# Mutational analysis of a minibinder against DnaJ

The target was the molecular chaperone DnaJ from Alphaproteobacteria.

Target sequence (possibly a single domain): MHPQIRQWKLAIERFYATPDPDYREMARMVAEIAATDLDETLRQAAAQVLPILRRAALTSADRRTRVMALRRLGIIGDALHMLAMPLFGRRGLAPKAPTQEDQYRQLLGLPLGRRLATTEIHQAFKHAAKTAHPDGGGNGPAFHELAAARDALIRHH

Starting binder sequence: SRSHRLIDEILDLANRLSASAARTVKKILMAIFMGDAEQFRRRKERLARLDSSEDARRIIRLAEELRRLNQ

Backbone model:
């Protein structure tokens, strides 16, 4: 099972178990799901649910809106539950052998299972470059390795 | 939850089918999640053409129950 699928599934379960849950935080998580590269249908389902969660997060939201948001969030929970099962999780979302892109993401400390914005790649590079070095002084990856990873990820995003 | 138990049973049964039938079962479940009635109908018909077994027929009955829960 992909670790991101498990984390999202657990977060939804905790949300349902909480008497006064944080709808704003859940809407941020569902927006992350709507940006995922893991599964197109999961992305589409999250995008469909996101508006009602954002309405439920408003201080003006009434109980009826929050009940509807909980029902629509259940669609995401069901989709994640299916994708967590070995039959489909491995076939539909199991990472292939680690790709060169995965290696670049790891080098820059970027998440593996979601879409990356170009600005996110640049910020990760800047952060990693601070600890990598100056020229040849450190134990970490050389500056040129970090720059190559950044450039490769930008070409593909 | 009731929907998760139905999903689990459907997937357990699908694990006994051919790869093409199992892929069709995934598409049935996705159609339910998206609320796409036309794809639900088409995918059920596809599964019935691929596999006439009792397991496939039970999957279809369970999928119809799951769809009603989501309405």

All structures and outcomes below were predicted computationally, and none has been verified by experiment.

## 1. M34E

Met34, in helix 2 of the starting binder, lay against target Thr41, Gln44 and Ala45. Scoring M34E suggested better binding, and this design became the incumbent.

Glu34 stayed against target Thr41 and Gln44, and hydrogen-bonded to Thr41 and, through its backbone, to Gln48. The binder shifted, bringing its Phe33 to target Thr41 and its Asn70 to target Ile75, while its Lys26 lost a salt bridge to target Asp39. Glutamate probably suited this polar patch better than methionine.

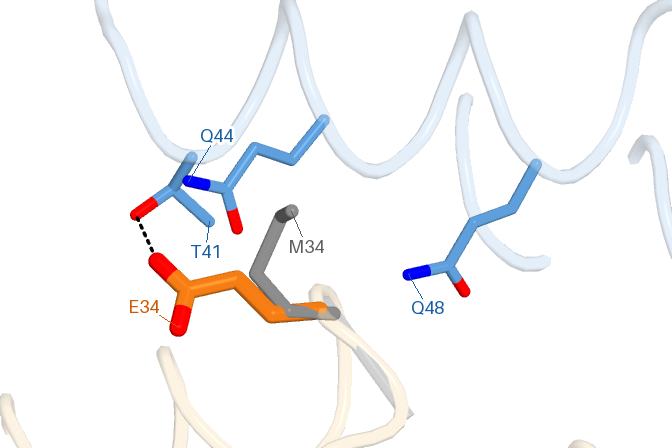
M34E near target Thr41, Gln44 and Gln48, with the old binder overlaid on the new pose (old side chain gray, new orange, target residues blue). Only one of the repeated predictions is pictured each time, with dashes for its possible hydrogen bonds; the text follows the consensus of the predictions, so the two can differ.

## 2. E34P

E34P replaced the binder glutamate that bonded to target Thr41 and touched Gln44. The modeled complex suggested much looser binding than the incumbent's, so Glu34 stayed.

Pro34 still touched target Thr41 and kept the backbone bond to Gln48, but lost the Thr41 hydrogen bond and the Gln44 contact. Proline may also have strained helix 2.

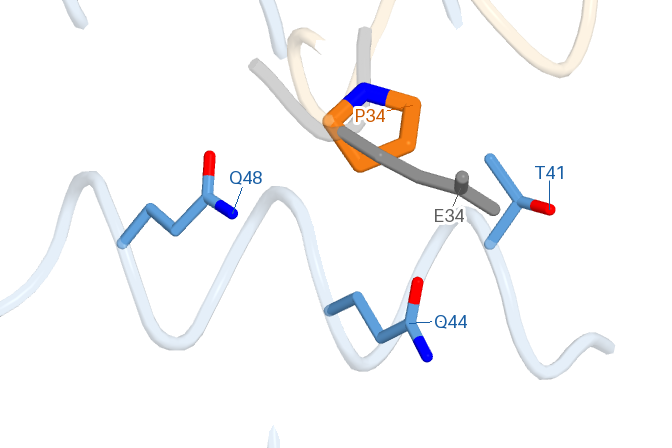
E34P beside target Thr41, Gln44 and Gln48.

## 3. H4R + I7V

In binder helix 1, His4 hydrogen-bonded to target Asp78 and touched His81, while Ile7 contacted target Asp78, His81 and Met82. In the prediction, H4R + I7V seemed to help binding, and both mutations were carried forward.

Arg4 formed a salt bridge with target Asp78, bonded to the Gly77 backbone and remained against His81. The smaller Val7 reached only Asp78, and binder Phe33 gained contact with target Ile75. The pair may have seated the helices more favorably, but neither mutation could be credited alone.

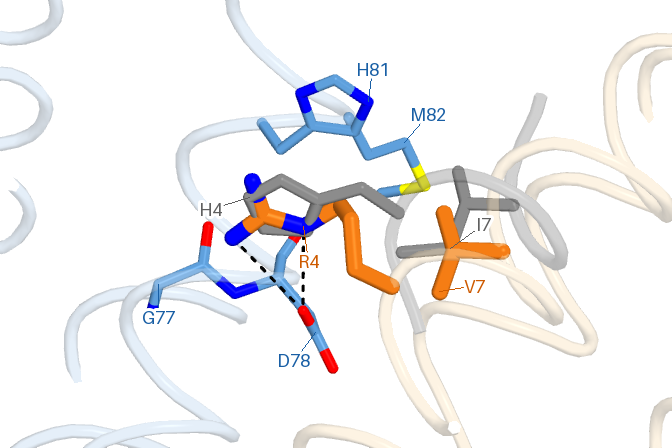
H4R + I7V with target Gly77, Asp78, His81 and Met82.

## 4. K26G

K26G removed a side chain in binder helix 2 that rested on Phe88 in a target loop. If tested, this design would be expected to fall far behind the incumbent, and it was dropped.

Gly26 only grazed target Phe88 and Leu93, and the binder moved. Loss of lysine's long aliphatic stem and a more flexible helix were both plausible causes.

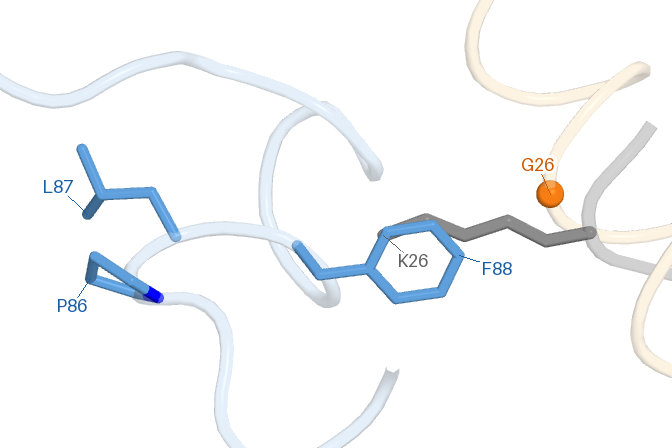
K26G near target Pro86, Leu87 and Phe88.

## 5. N15D + A22R

Binder Asn15, in helix 1, contacted target Phe88, which Ala22 in binder helix 2 only brushed. Scoring N15D + A22R suggested much poorer binding, and neither mutation was kept.

The binder could not be placed reliably, so no new contacts could be assigned. Charged groups may have been poorly accommodated beside the aromatic ring, although the two mutations were not separated.

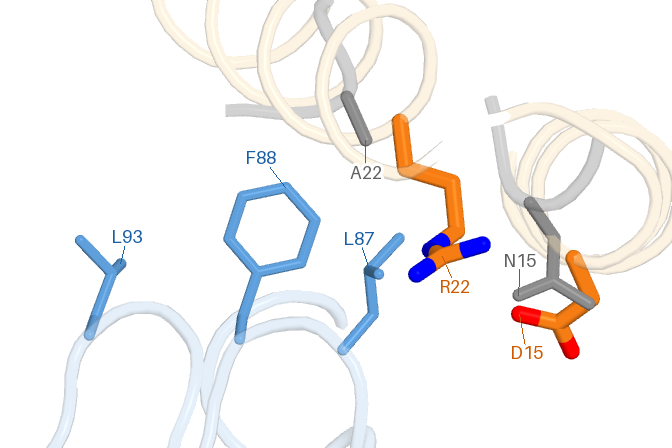
N15D + A22R with target Leu87, Phe88 and Leu93.

## 6. A14G

Ala14, in binder helix 1, made marginal contact with target Phe88. The modeled complex suggested that A14G tightened binding, and the design became the incumbent.

Gly14 had no consistent contact with the target. The contacts did not explain the gain, and glycine usually costs some helix stability.

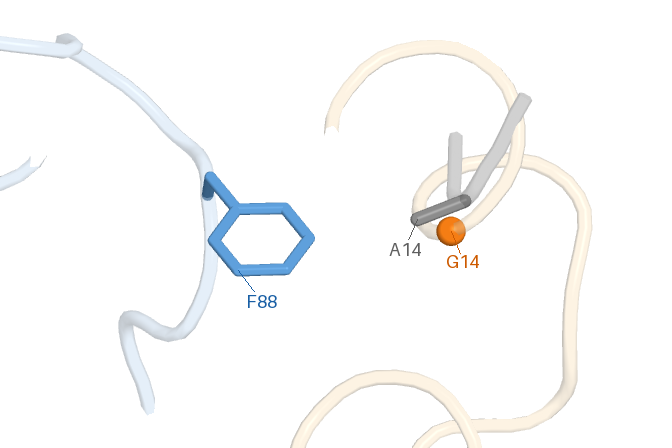
A14G beside target Phe88.

## 7. K26R

Binder Lys26 now lay against target Met82 and Phe88, and K26R exchanged it for another positive residue. The mutation seemed to hurt predicted binding and was not retained.

In an altered pose, Arg26 touched target Leu87 instead. Binder Asn15 and Met30 gained target Gly89 and Met82, respectively, while binder Leu11 lost target Phe88. Charge alone was apparently insufficient, and the broad guanidinium group may have fitted less well beside the loop.

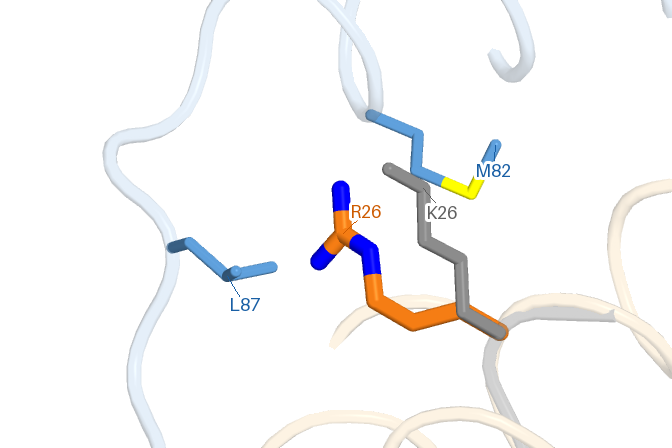
K26R near target Met82 and Leu87, with the old binder overlaid on the new pose.

## 8. R23Q + K26Y

In binder helix 2, Arg23 had no persistent target partner, whereas Lys26 contacted target Met82 and Phe88. In a test, R23Q + K26Y would be expected to trail the incumbent by a wide margin, so both mutations were discarded.

Gln23 likewise found no partner, while Tyr26 met target Met82, Leu87 and Arg90. The binder repositioned, and its Leu11 and Asn15 lost target Phe88. The bulky ring may have disturbed the fit against the loop, though an effect of R23Q was not excluded.

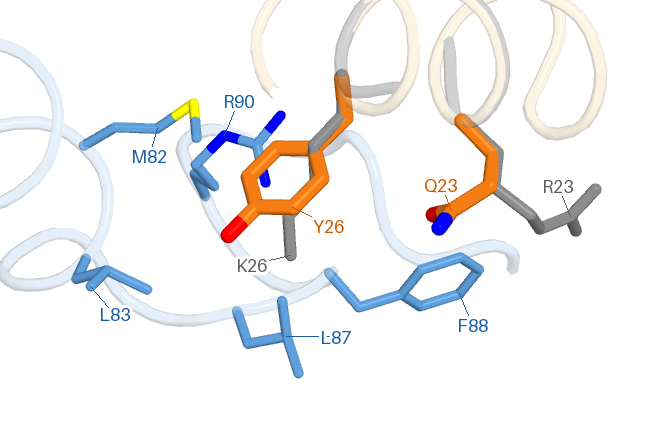
R23Q + K26Y near target Met82, Leu87, Phe88 and Arg90, with the old binder overlaid on the new pose.

## 9. S3V + L11R

In binder helix 1, Ser3 hydrogen-bonded to target Asp78, and Leu11 sat against target Met85 and Phe88. Scoring S3V + L11R suggested far poorer binding, and the incumbent stood.

No dependable arrangement of the complex emerged. Valine lacks serine's hydrogen-bonding hydroxyl, and arginine introduced charge at a hydrophobic contact, so either could have been responsible.

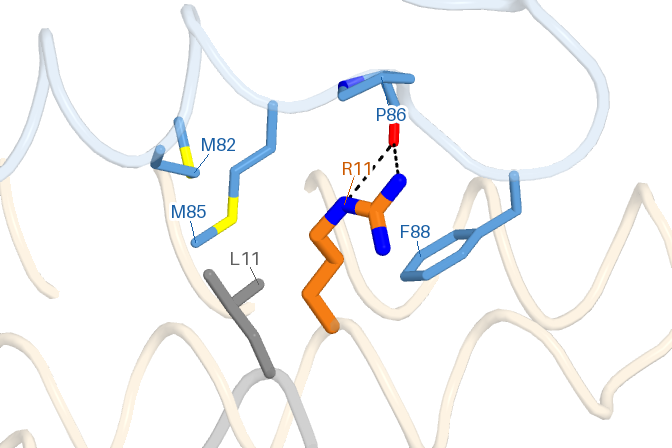
L11R with target Met82, Met85, Pro86 and Phe88.

## 10. N70Y

Asn70, in binder helix 4, touched target Ile75 and made a backbone hydrogen bond to Arg72. The modeled complex suggested that N70Y tightened binding, and the mutation was carried forward.

Tyr70 kept both interactions, extended over target Gly74 and Asp78, and hydrogen-bonded to Asp78. Binder Leu11 and Asn15 lost target Phe88. The ring probably covered helix surface left open by Gly74 while presenting its hydroxyl to the carboxylate.

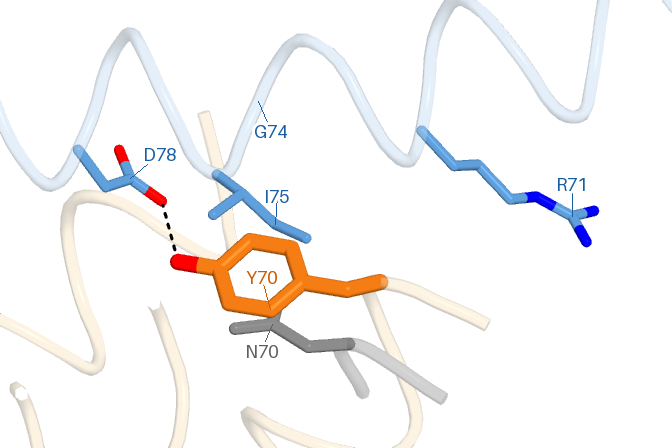
N70Y with target Arg71, Gly74, Ile75 and Asp78.

## 11. F33L + Y70D

Phe33, in binder helix 2, nestled among target Thr41, Ile75, Asp78, Ala79 and Met82, with a backbone bond to Gln48. Binder Tyr70 covered target Gly74, Ile75 and Asp78. F33L + Y70D seemed to hurt predicted binding severely and was rejected.

The binder's position became uncertain. Leucine may have underfilled the phenylalanine site, and Asp70 may have been repelled by target Asp78.

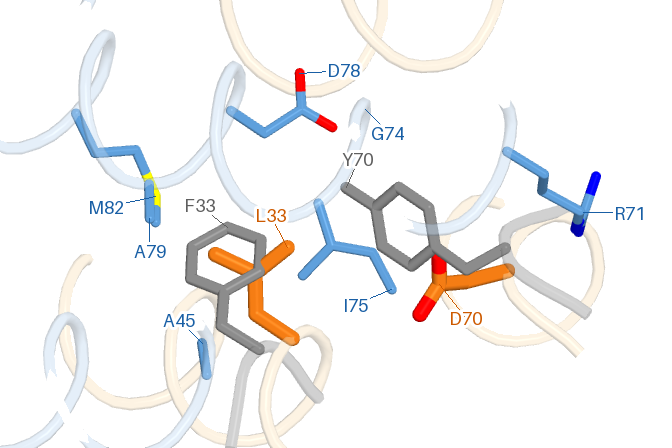
F33L + Y70D with target residues including Gly74, Ile75, Asp78, Ala79 and Met82.

## 12. R4E + K26E

R4E + K26E reversed two binder charges. Arg4 engaged target Gly77, Asp78 and His81, while Lys26 by now had no stable target contact. If tested, the design would be expected to finish far behind the incumbent, which was retained.

The prediction gave no trustworthy pose. Repulsion between binder Glu4 and target Asp78 was a plausible cause, but K26E could also have contributed.

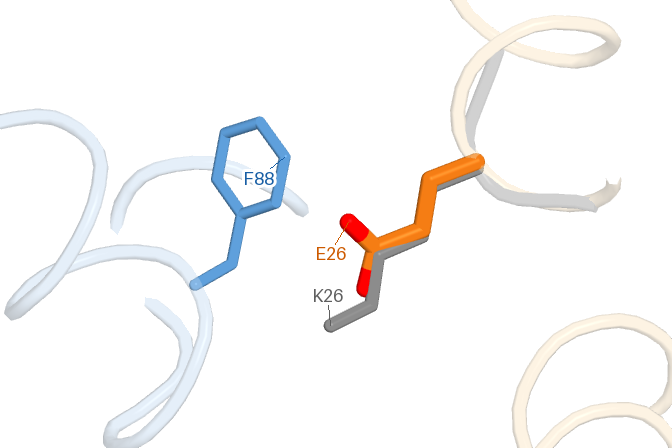
K26E near target Phe88, with the variant overlaid on the earlier design's pose.

## 13. Y70S

Y70S removed the binder ring that covered target Gly74, Ile75 and Asp78 and hydrogen-bonded to Asp78. Scoring suggested much poorer binding, so Tyr70 stayed.

Ser70 touched only target Ile75, losing the bonds to Arg72 and Asp78. The pose changed, and the backbone bond to target Gln48 passed from binder Phe33 to Glu34. A hydroxyl on so short a side chain apparently could not replace tyrosine's reach and surface.

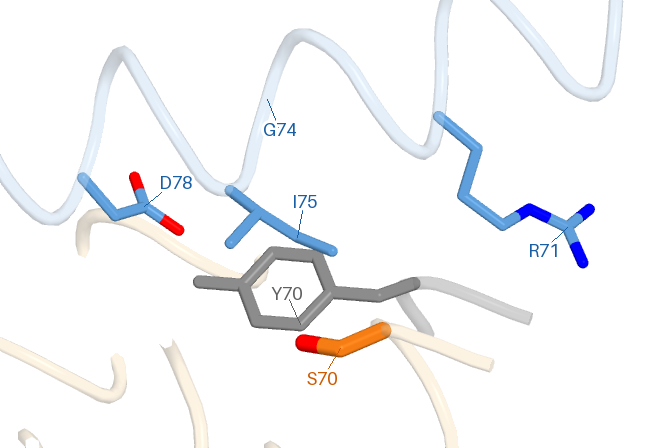
Y70S with target Arg71, Gly74, Ile75 and Asp78.

## 14. I32L

Ile32, in binder helix 2, only skimmed target Gln48. The modeled complex suggested that I32L left binding essentially unchanged, and the incumbent was kept.

Leu32 made the same glancing contact, so this peripheral position probably accepted either isomer.

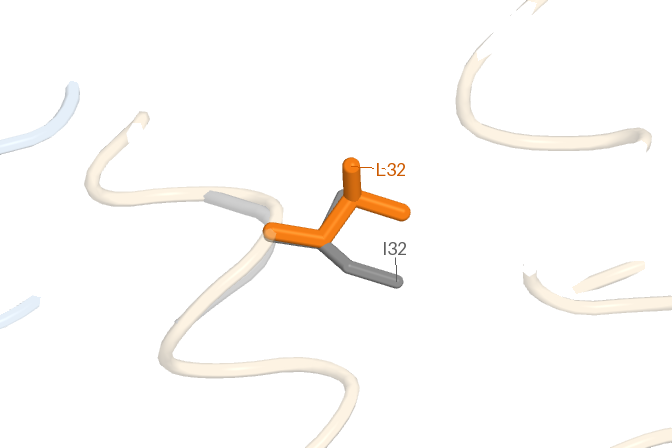
I32L, with no target residue near enough to be drawn.

## 15. F33M + Y70F

Binder Phe33 contacted target Thr41, Ile75, Asp78, Ala79 and Met82, while binder Tyr70 lay over target Gly74 and Ile75 and bonded to Arg72 and Asp78. F33M + Y70F seemed very damaging to predicted binding and was not adopted.

The binder shifted, leaving Met33 with only target Ala79 and Met82, and Phe70 with only target Ile75. Hydrophobic character alone appeared insufficient, although the cost of the missing ring at position 33 could not be separated from that of the missing hydroxyl at 70.

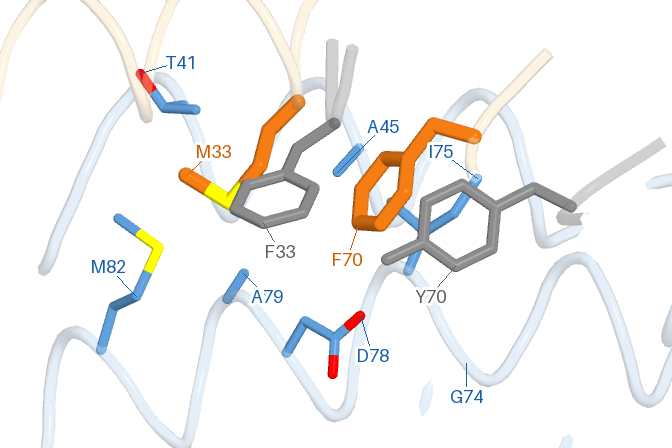
F33M + Y70F with target residues including Thr41, Ile75, Asp78, Ala79 and Met82.

## 16. R4K

Binder Arg4 formed a salt bridge with target Asp78, bonded to the Gly77 backbone and touched His81. If tested, R4K would be expected to come out about level with the incumbent, and Arg4 was retained.

Lys4 kept only the His81 contact and sat near the like charge of target Lys9. Arginine's salt bridge and hydrogen bond therefore seemed dispensable, at least while the position stayed positive.

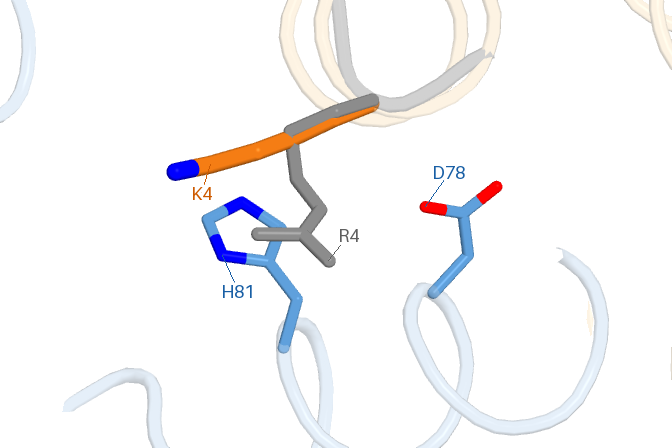
R4K near target Asp78 and His81, with the old binder overlaid on the new pose.

## 17. R23E

Arg23, in binder helix 2, now made slight contact with target Arg91. Scoring R23E suggested roughly unchanged binding, and the mutation was not kept.

Glu23 had no lasting target contact. The position probably lay too far outside the interface for its charge to matter.

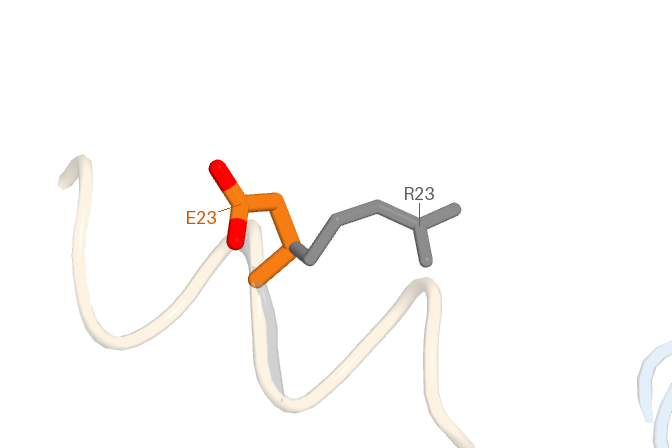
R23E, with the old binder overlaid on the new pose and no target residue near enough to be drawn.

## 18. L11I

Leu11, in binder helix 1, rested on target Met85. The modeled complex suggested that L11I made little difference to binding, and the incumbent remained.

Ile11 touched target Met85 and Phe88, while binder Arg4 came near the positive charge of target Lys9. Either branched hydrophobic residue apparently suited this loop contact.

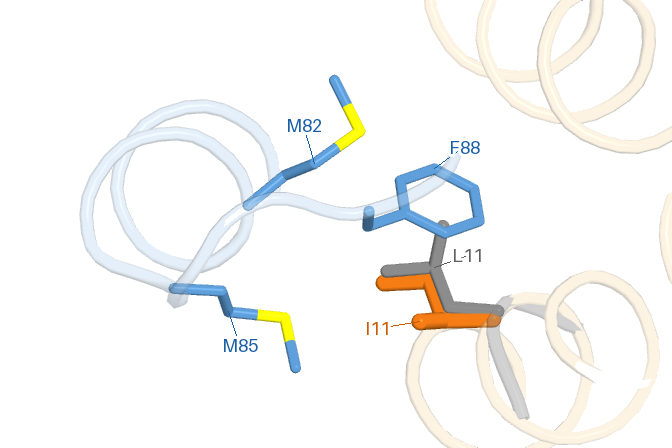
L11I near target Met82, Met85 and Phe88, with the old binder overlaid on the new pose.

## The best design and what the predictions favored

Design 10, carrying H4R + I7V + A14G + M34E + N70Y, was the best overall. It was predicted to bind far better than the starting binder, and its interface was modeled with confidence.

Final binder sequence: SRSRRLVDEILDLGNRLSASAARTVKKILMAIFEGDAEQFRRRKERLARLDSSEDARRIIRLAEELRRLYQ

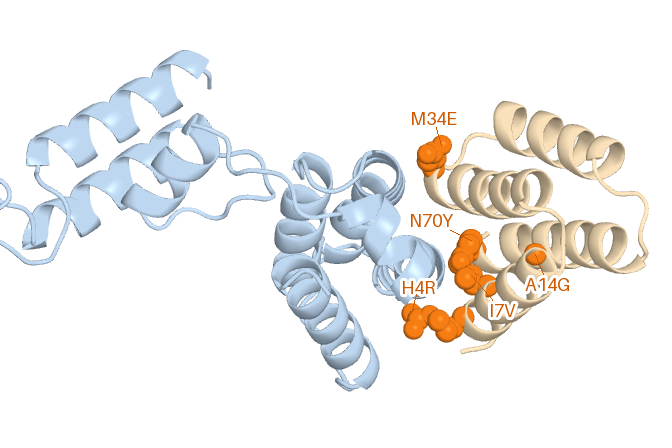
The final complex, with the target pale blue, the binder pale orange and side chains that differ from the start shown as orange spheres.

The predictions favored a binder that enclosed the target helix from Gly74 to Met82, centered on Asp78. Two binder aromatics appeared to carry the interface: phenylalanine at 33, spanning target Thr41, Ile75, Ala79 and Met82, and tyrosine at 70, covering target Gly74 and bonding to Asp78. The evidence was firmer for Tyr70, because Phe33 was never mutated alone.

Around this core, the favored binder had glutamate at 34 for target Thr41, and serine at 3 and a positive residue at 4 near target Asp78. Binder Asp8 bonded to target His81. Nonpolar contacts came from binder Val7, Leu29, Met30 and either leucine or isoleucine at 11. Glycine was preferred to alanine at 14 for unclear reasons, while R23E and I32L were tolerated.

The predictions disfavored proline at binder position 34, serine at 70 and every design that replaced Lys26, even though that lysine had no consistent contact in the final complex. Paired mutations argued, less directly, against acidic residues facing target Asp78, new charges beside target Met85 and Phe88, and loss of the ring at binder position 33.